The starting design was a nanobody set against an HxlR family transcriptional regulator from Bacteroidota, touching it with all three CDR loops and part of its framework.

Target: MPFTHHNGPKPTPAQCYNKLNAAGDALYVIGGKWRLRIIIALAEGHKRFNEIQRAIHGISARVLSNELKELEINGFLIRKVYTDFPVSIEYELTPYSDTLSPVIESLISWGEMHRQTIMHSEKPEAIATPVLEEIL

Starting nanobody: EVQLVESGGGLVQPGGSLTLSCAASGFTSDVYIMAWYRQAPGKKRELVAGIEHDGLIFYDDSVKGRFTISRDNAKNSVYLQMNSLRAEDTAVYYCARGSLADPDPDPVVWGQGTLVTVSS

This is the structural model for those sequences.
Amino acid sequence: MPFTHHNGPKPTPAQCYNKLNAAGDALYVIGGKWRLRIIIALAEGHKRFNEIQRAIHGISARVLSNELKELEINGFLIRKVYTDFPVSIEYELTPYSDTLSPVIESLISWGEMHRQTIMHSEKPEAIATPVLEEIL
Amino acid sequence: EVQLVESGGGLVQPGGSLTLSCAASGFTSDVYIMAWYRQAPGKKRELVAGIEHDGLIFYDDSVKGRFTISRDNAKNSVYLQMNSLRAEDTAVYYCARGSLADPDPDPVVWGQGTLVTVSS
């Protein structure tokens, strides 16, 4: 249902508060610049710290470490310790992380649409010059 | 230069306690694993306990409940508190450190080792 054109009943104050609280709960857990991108990197098969870091341009090791810990605390991943010589650590998504698939799909779809919109706006020479010469 | 220096080994009776220390210097990354390994004569080197920079701790099953790993970030040091020591704990104990952020397979840096002997 589009926000800018709606013919249905007006939501109650309680319904409005419930939606805001639900969105707030979601953003508290999965919001921020890095968290969903880390989940995507893990879903793509990156499992060691350095692999994940290389997959996410611009993330520092300290930030990645903190984000991985928060994702683990919130139940989206586990750390697997392999005690072979020498010891190694791998990160694995939990089944609970699958509940984020529709959210991630919508985020990516909207991001792709938004990027195309911005790139169309930001090509004035390609858009403006041929079109303006024909119209003007 | 990167360096790990172990200390605290010695001779102790069964049921006794020791604290091993590992001081790290020269490392620039603060994203790492530090671990204690041990090697008895004629045996392979085996994990005892480990700690990641963010506080994740893990133990070999043979030492759970008897050994405790801890760290002091201000001193760049990791400690192994060994309680209820047994003859089978007799070994050279090595401190090791690896970086999680290394783009190649991480070369583990080892200390020199400290001998722990548990005997009557």
């Amino acid at each position: 249902m589009p926000f800018t054109h709606h013919n249905g009943p007006k939501p109650t104050p309680a319904q409005c508060y419930n939606k805001l609280n639900a969105a707030g709960d979601a953003l508290y857990v999965i919001g921020g610049k890095w968290r969903l991108r880390i989940i995507i990197a893990l879903a793509e098969g990156h499992k060691r710290f350095n692999e994940i870091q290389r997959a996410i341009h611009g993330i520092s090791a300290r930030v990645l470490s903190n984000e991985l810990k928060e994702l683990e605390i919130n139940g989206f991943l586990i750390r697997k310790v392999y005690t072979d010589f020498p010891v190694s650590i791998e990160y694995e998504l939990t089944p609970y992380s699958d509940t984020l698939s529709p959210v991630i799909e919508s985020l990516i779809s909207w991001g792709e649409m938004h990027r195309q919109t911005i790139m169309h706006s930001e090509k004035p020479e390609a858009i403006a010059t041929p079109v303006l010469e024909e119209i003007l | 230069e990167v360096q790990l220096v172990e200390s605290g080994g010695g001779l102790v009776q069964p049921g006794g306690s020791l604290t091993l220390s590992c001081a790290a210097s020269g490392f620039t990354s603060d994203v790492y694993i530090m671990a204690w390994y041990r090697q008895a004569p004629g045996k392979k080197r085996e994990l005892v306990a480990g700690i990641e920079h963010d506080g994740l701790i893990f133990y070999d099953d043979s030492v759970k409940g008897r050994f405790t790993i801890s760290r002091d970030n201000a001193k760049n040091s990791v400690y192994l508190q060994m309680n209820s020591l047994r003859a089978e704990d007799t070994a050279v104990y090595y401190c090791a450190r690896g970086s999680l952020a290394d783009p190649d397979p991480d070369p583990v840096v080892w200390g020199q080792g400290t001998l722990v002997t548990v005997s009557s």

Numbering runs sequentially along each chain, without an antibody scheme. All structures and binding outcomes here are computer predictions, not measurements.

The nanobody's V31 and L100 rested on target F49, while its I33 and F58 shared a hydrophobic patch formed by target V81, V87 and I89. In CDR2, E52 and D54 both made salt bridges to target R79. Framework residues Y37, R45 and W110 gathered around F85 in a target loop.

## Candidate 1: E52D and D54T

From what the model says, E52D with D54T likely diminished binding sharply. Both original side chains paired with target R79. Aspartate shortens the reach of one and threonine removes the charge of the other, which may have undone that pairing. The variant had no reliable pose.

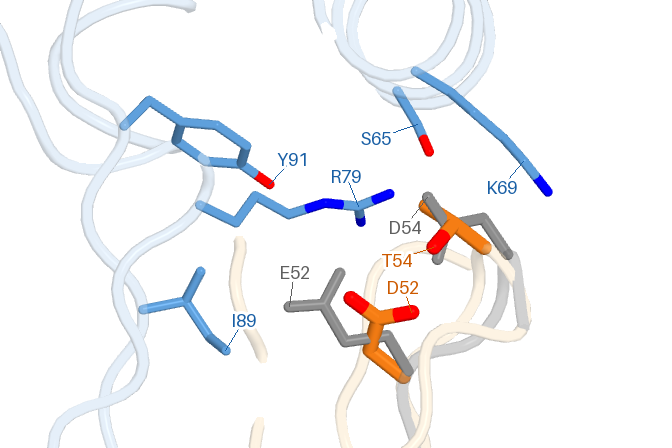
E52D and D54T overlaid on the earlier pose, with old side chains gray, new ones orange, and target residues including K69 and R79 blue. The close-ups each come from a single predicted structure, whose polar contacts are dashed; the discussion ignores those that don't recur across predictions.

## Candidate 2: V31F and A101L

With V31F and A101L in place, predicted engagement of the target was far worse than for the running best. Binder V31 had fitted against target F49 and A61, which binder A101 also grazed. Two larger side chains may have crowded this corner, though the model could not place them with confidence.

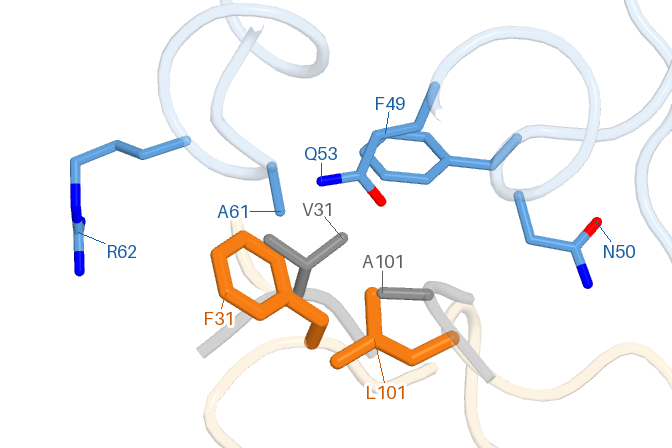
V31F and A101L beside target F49, N50 and A61.

## Candidate 3: F58V and D102W

The F58V and D102W variant, set against the running best, was predicted to be a much weaker binder. The nanobody's F58 had covered target V81 and V87, and its D102 had made a backbone hydrogen bond to target N50. No dependable pose emerged to show whether the smaller valine or the bulky tryptophan mattered more.

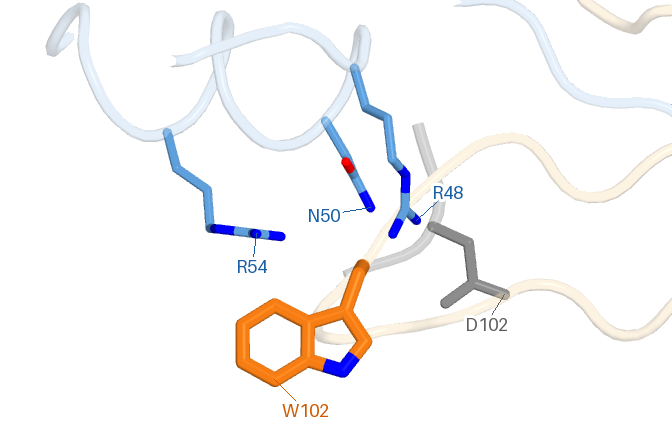
D102W overlaid on the earlier pose, near target R48, N50 and R54.

## Candidate 4: V31A and L100T

With V31A and L100T, the binder underperformed the running best in the prediction. Both original residues leaned on target F49. Trimming them plausibly left that aromatic ring less covered, although the new arrangement was uncertain.

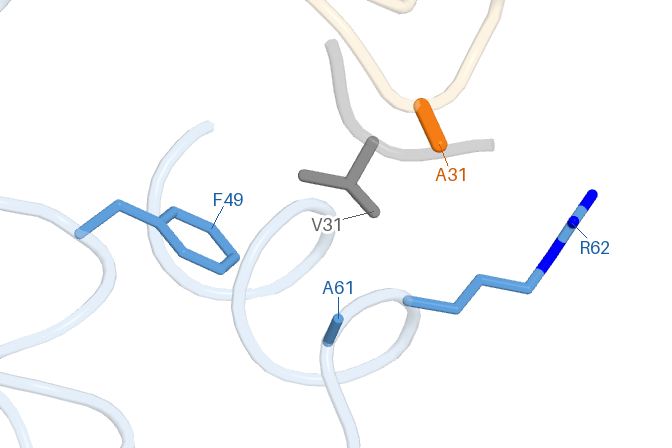
V31A overlaid on the earlier pose, near target F49, A61 and R62.

## Candidate 5: D54T and S99G

According to the model, D54T with S99G likely weakened binding greatly. Binder D54 had sat between target K69 and R79, a natural home for a negative charge that threonine lacks. Binder S99 had no steady contact, but glycine could have loosened CDR3. Without a trustworthy pose, either explanation remained possible.

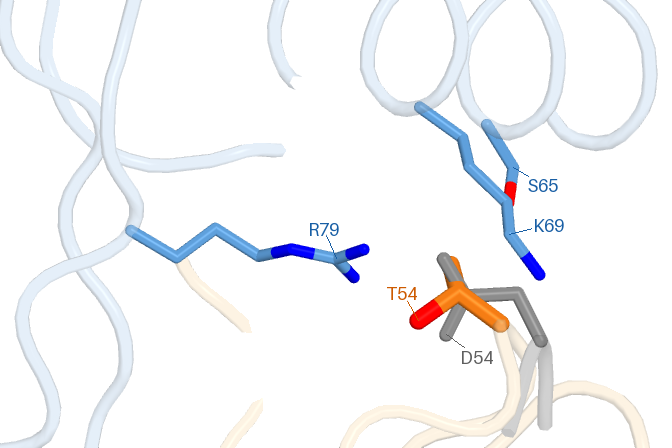
D54T overlaid on the earlier pose, with target S65, K69 and R79.

## Candidate 6: D30R and F58W

With D30R and F58W, the modelled nanobody engaged the target far less well than the running best. Binder D30 had brushed target R62, so arginine may have brought like charges together. Tryptophan also needed more room over target V81 and V87. The model settled on no clear placement.

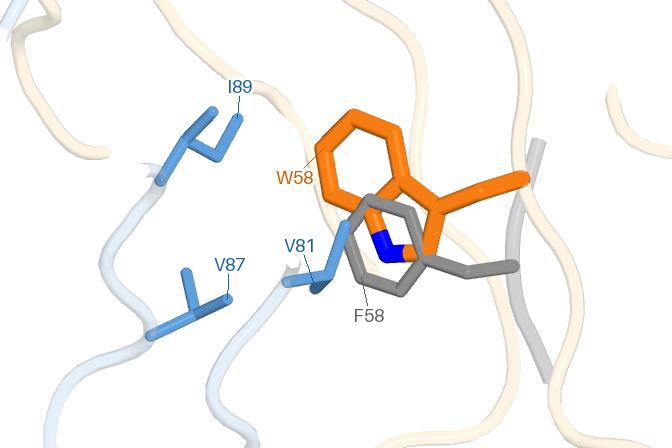
F58W beside target V81, V87 and I89.

## Candidate 7: F58M and L100Y

The F58M and L100Y variant was a weaker predicted binder than the running best. It traded a rigid ring for a flexible chain beside target V81 and V87, and leucine for a larger ring beside target F49. The pose was uncertain, but the result suggested that shape matters as well as hydrophobicity.

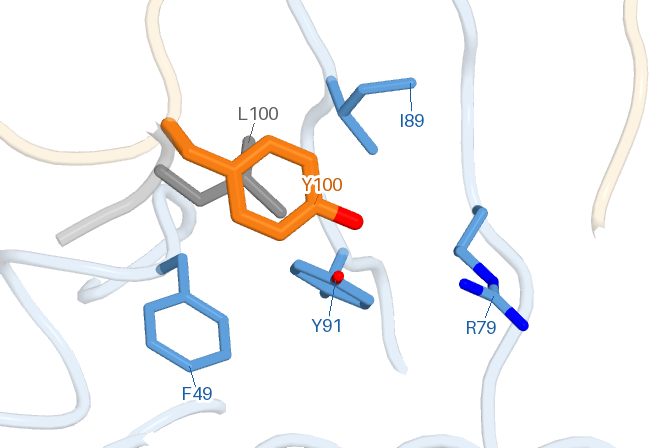
L100Y overlaid on the earlier pose, near target F49, I89 and Y91.

## Candidate 8: D54Y and L100W

Carrying D54Y and L100W, the binder fell far short of the running best in the model. Tyrosine could not replace the salt bridge from binder D54 to target R79, and tryptophan may have been too large beside target F49. Neither new ring could be located reliably.

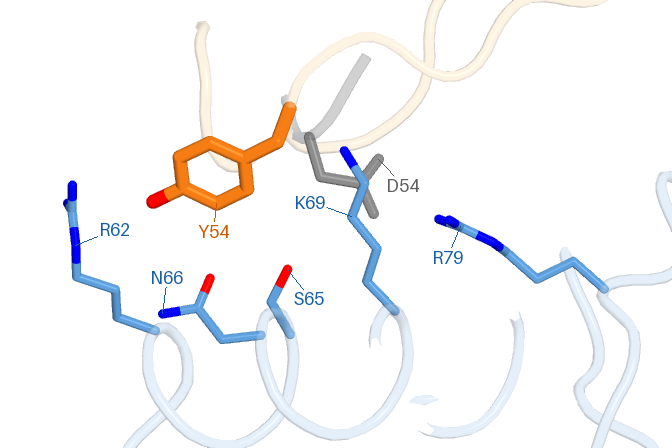
D54Y overlaid on the earlier pose, near target S65, K69 and R79.

## Candidate 9: S29D and D106E

From what the model says, S29D with D106E likely enhanced binding greatly, and the variant became the running best. Binder D106 had made no steady contact, whereas the longer glutamate reached target F85 and P86. Binder position 29 had no stable partner before or after, and the nanobody's Y37 lost its hydrogen bond to the backbone of target V87. The added packing is a plausible explanation, but neither substitution was tested alone.

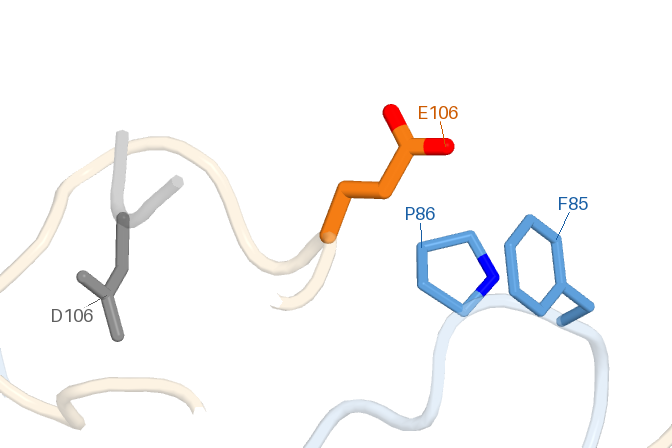
D106E beside target F85 and P86, with the old binder overlaid on the new pose.

## Candidate 10: F58M and Y59K

With F58M and Y59K in place, computed engagement was far worse than for the running best. Two neighbouring binder rings disappeared: F58 had lain on target V81 and V87, while Y59 had only skimmed target T83. Losing both might have unsettled this end of CDR2, though there was no firm pose to inspect.

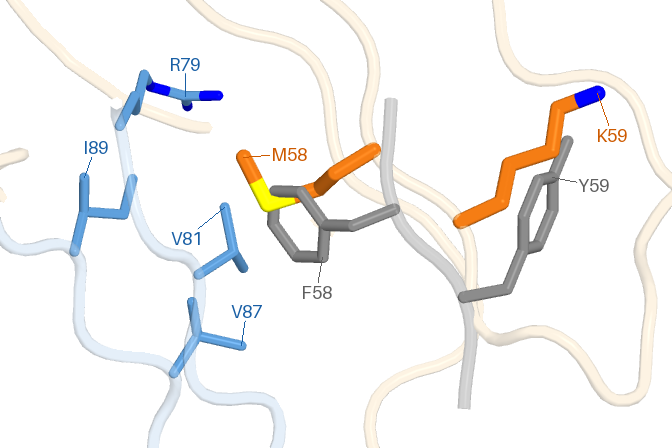
F58M and Y59K with target V81, V87 and I89.

## Candidate 11: L100R and P105L

Set against the running best, the L100R and P105L variant was predicted to bind much more weakly. Arginine kept the contact with target F49 and added packing on target I89 and a hydrogen bond to target Y91. However, the backbone hydrogen bond between binder L100 and target N50 vanished, as did the contacts of binder P105 and E106 with target P86 and F85, respectively. Although binder Y37 regained its hydrogen bond, the additions apparently could not offset a less well seated CDR3.

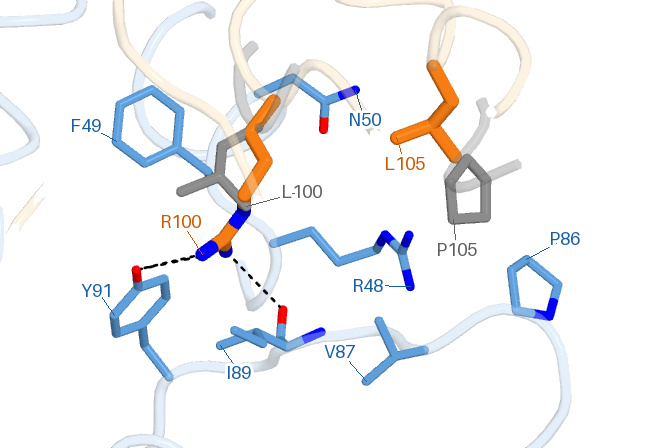
L100R and P105L with target F49, N50, P86 and Y91.

## Candidate 12: G98Q and D104R

With G98Q and D104R, the binder outperformed the running best in the model, and both substitutions were carried forward. Where glycine had made no steady contact, glutamine hydrogen-bonded to the backbone of target V87. Binder D104 had grazed target R48, and arginine found no lasting partner.

Elsewhere, binder Y37 recovered its bond to target V87, and binder D30 and H53 settled against target R62 and S65. The nanobody's V31, P105 and E106 each lost some packing. Better hydrogen bonding to the target loop may have outweighed those losses.

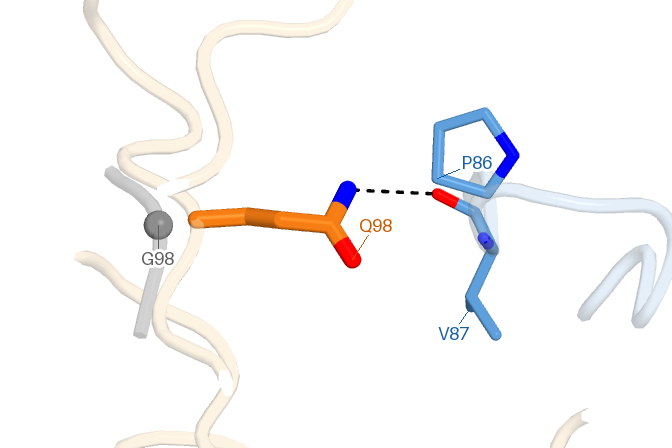
G98Q beside target P86 and V87.

## Candidate 13: F58A and V108Y

The model indicated that F58A with V108Y likely enhanced binding, making this the running best. Alanine still touched target V81 but gave up target V87, and tyrosine lost the contact that binder V108 had made with target P86. Meanwhile, binder I33 picked up target V87 and binder P105 returned to target P86. The substituted residues' own contacts do not explain the gain, which may have come from their neighbours settling differently.

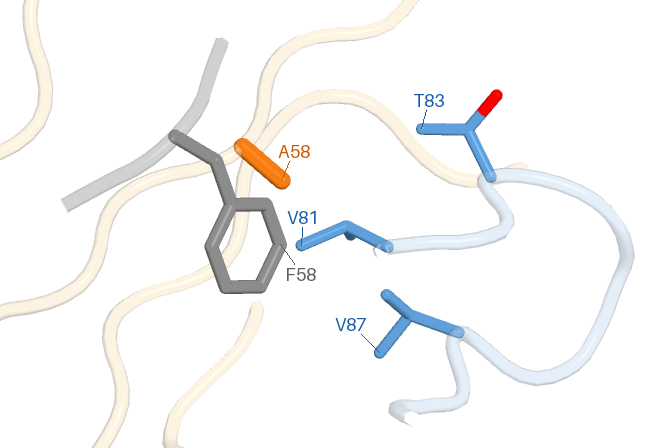
F58A beside target V81, T83 and V87.

## Candidate 14: I33W and L100Q

With I33W and L100Q, the nanobody was expected to engage the target far worse than the running best. Both new residues kept their predecessors' partners, and binder P103 gained a contact with target R54. In the framework, however, Y37 lost its hold on target P86 and V87, and R45 left target F85. The large tryptophan may have pushed that loop away, though glutamine could share the blame.

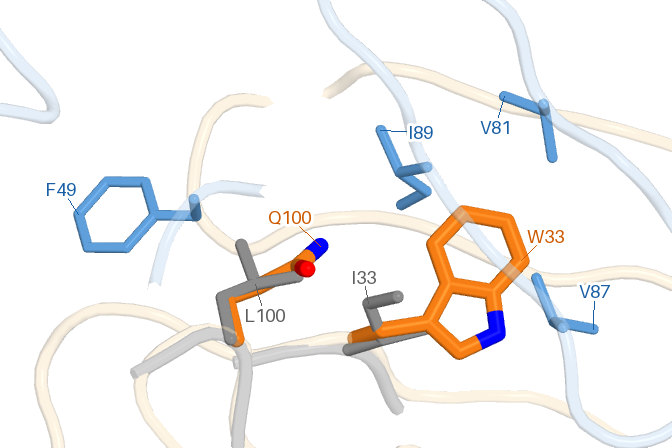
I33W and L100Q with target F49, V81, V87 and I89.

## Candidate 15: Q98G and A101L

The Q98G and A101L variant was a far weaker predicted binder than the running best. Glycine removed the side chain that bonded to the backbone of target V87, while leucine added bulk where alanine already met target F49. As in candidate 2, which also carried A101L, no convincing pose emerged.

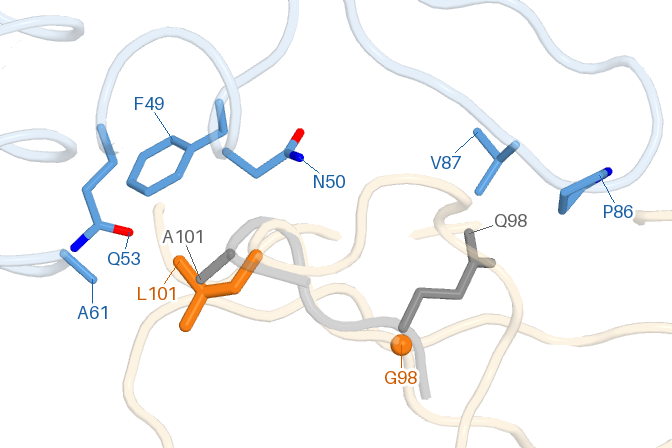
Q98G and A101L with target F49, N50, P86 and V87.

## Candidate 16: V31F and A58W

With V31F and A58W in place, the modelled binder underperformed the running best by a wide margin. Phenylalanine lay against target A61, R62 and S65 but lost valine's contact with target F49. Tryptophan spread beyond target V81 to V87 and I89, while binder I33, Y37 and R45 all lost packing on the target loop. The big rings seem to have gained contacts at their neighbours' expense.

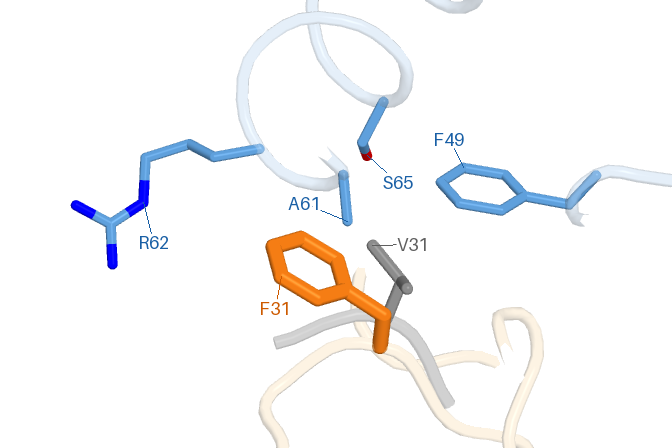
V31F with target F49, A61, R62 and S65.

## Candidate 17: L56E and Q98V

By the model's account, L56E with Q98V likely diminished binding severely. Binder L56 had rested on target R79 and V81. Glutamate might pair with the arginine but is a poor match for the valine, and Q98V removed the amide that bonded to the backbone of target V87. The pose was too uncertain to separate these effects.

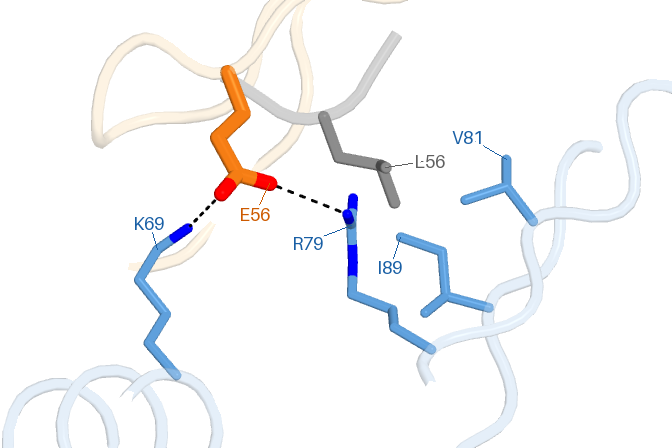
L56E near target K69, R79 and V81.

## Candidate 18: A58S and P103Y

With A58S and P103Y, predicted engagement was far poorer than for the running best. Serine introduced a hydroxyl beside hydrophobic target V81. Binder P103 had only light contact with target R48 and N50, but its rigid ring may have helped shape CDR3. No secure pose supported either reading.

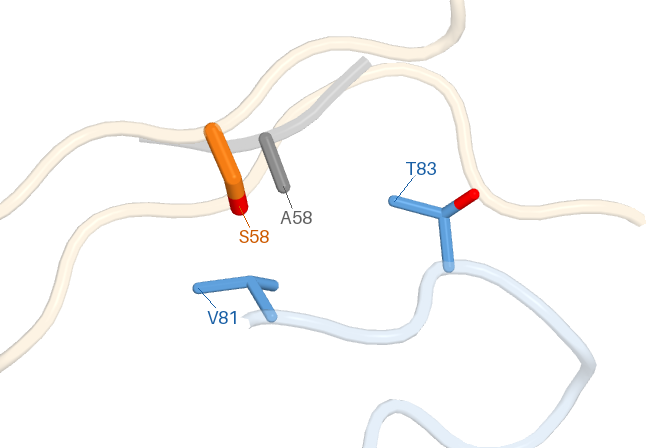
A58S beside target V81 and T83.

## The best design and what the target favors

Candidate 13 was the best overall, with predicted binding far better than the start and a confidently modelled interface. It carried S29D, F58A, G98Q, D104R, D106E and V108Y.

Final nanobody: EVQLVESGGGLVQPGGSLTLSCAASGFTDDVYIMAWYRQAPGKKRELVAGIEHDGLIAYDDSVKGRFTISRDNAKNSVYLQMNSLRAEDTAVYYCARQSLADPRPEPYVWGQGTLVTVSS

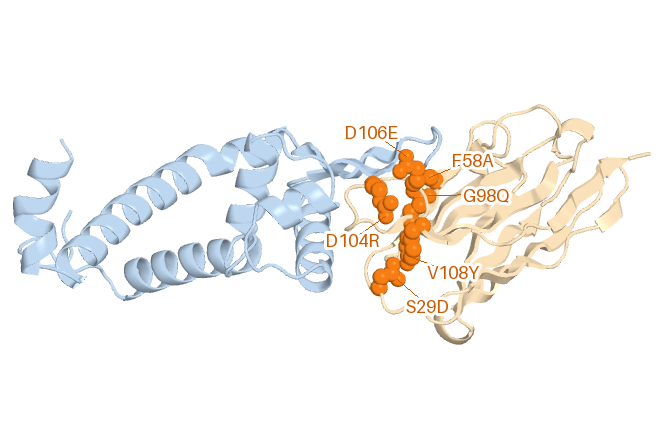
The whole final complex, with the target pale blue, the binder pale orange and side chains that differ from the start as orange spheres.

Because substitutions came in pairs, preferences at single positions remain inferences. The predictions favor a close fit around the target loop from F85 to V87. The binder's Y37, R45 and W110 surrounded target F85, its P105 met target P86, and its Y37 and Q98 supplied hydrogen bonds to the backbone of target V87.

On the hydrophobic patches, they favor small to medium aliphatic side chains: binder V31, L100 and A101 around target F49, and binder I33, L56 and A58 across target V81, V87 and I89. Every variant that replaced binder L100, whose backbone also bonded to target N50, fared worse. Binder position 58 followed no simple size rule, since phenylalanine and alanine both served in a running best.

For polar contacts, they favor acidic binder residues facing the target's arginines, E52 and D54 at R79 and D30 at R62, with binder H53 hydrogen-bonding to target S65. They argue against removing those charges, enlarging binder positions 31, 33 or 101, or putting tryptophan at 58. Above all, they favor side chains that fit without displacing the contacts around them.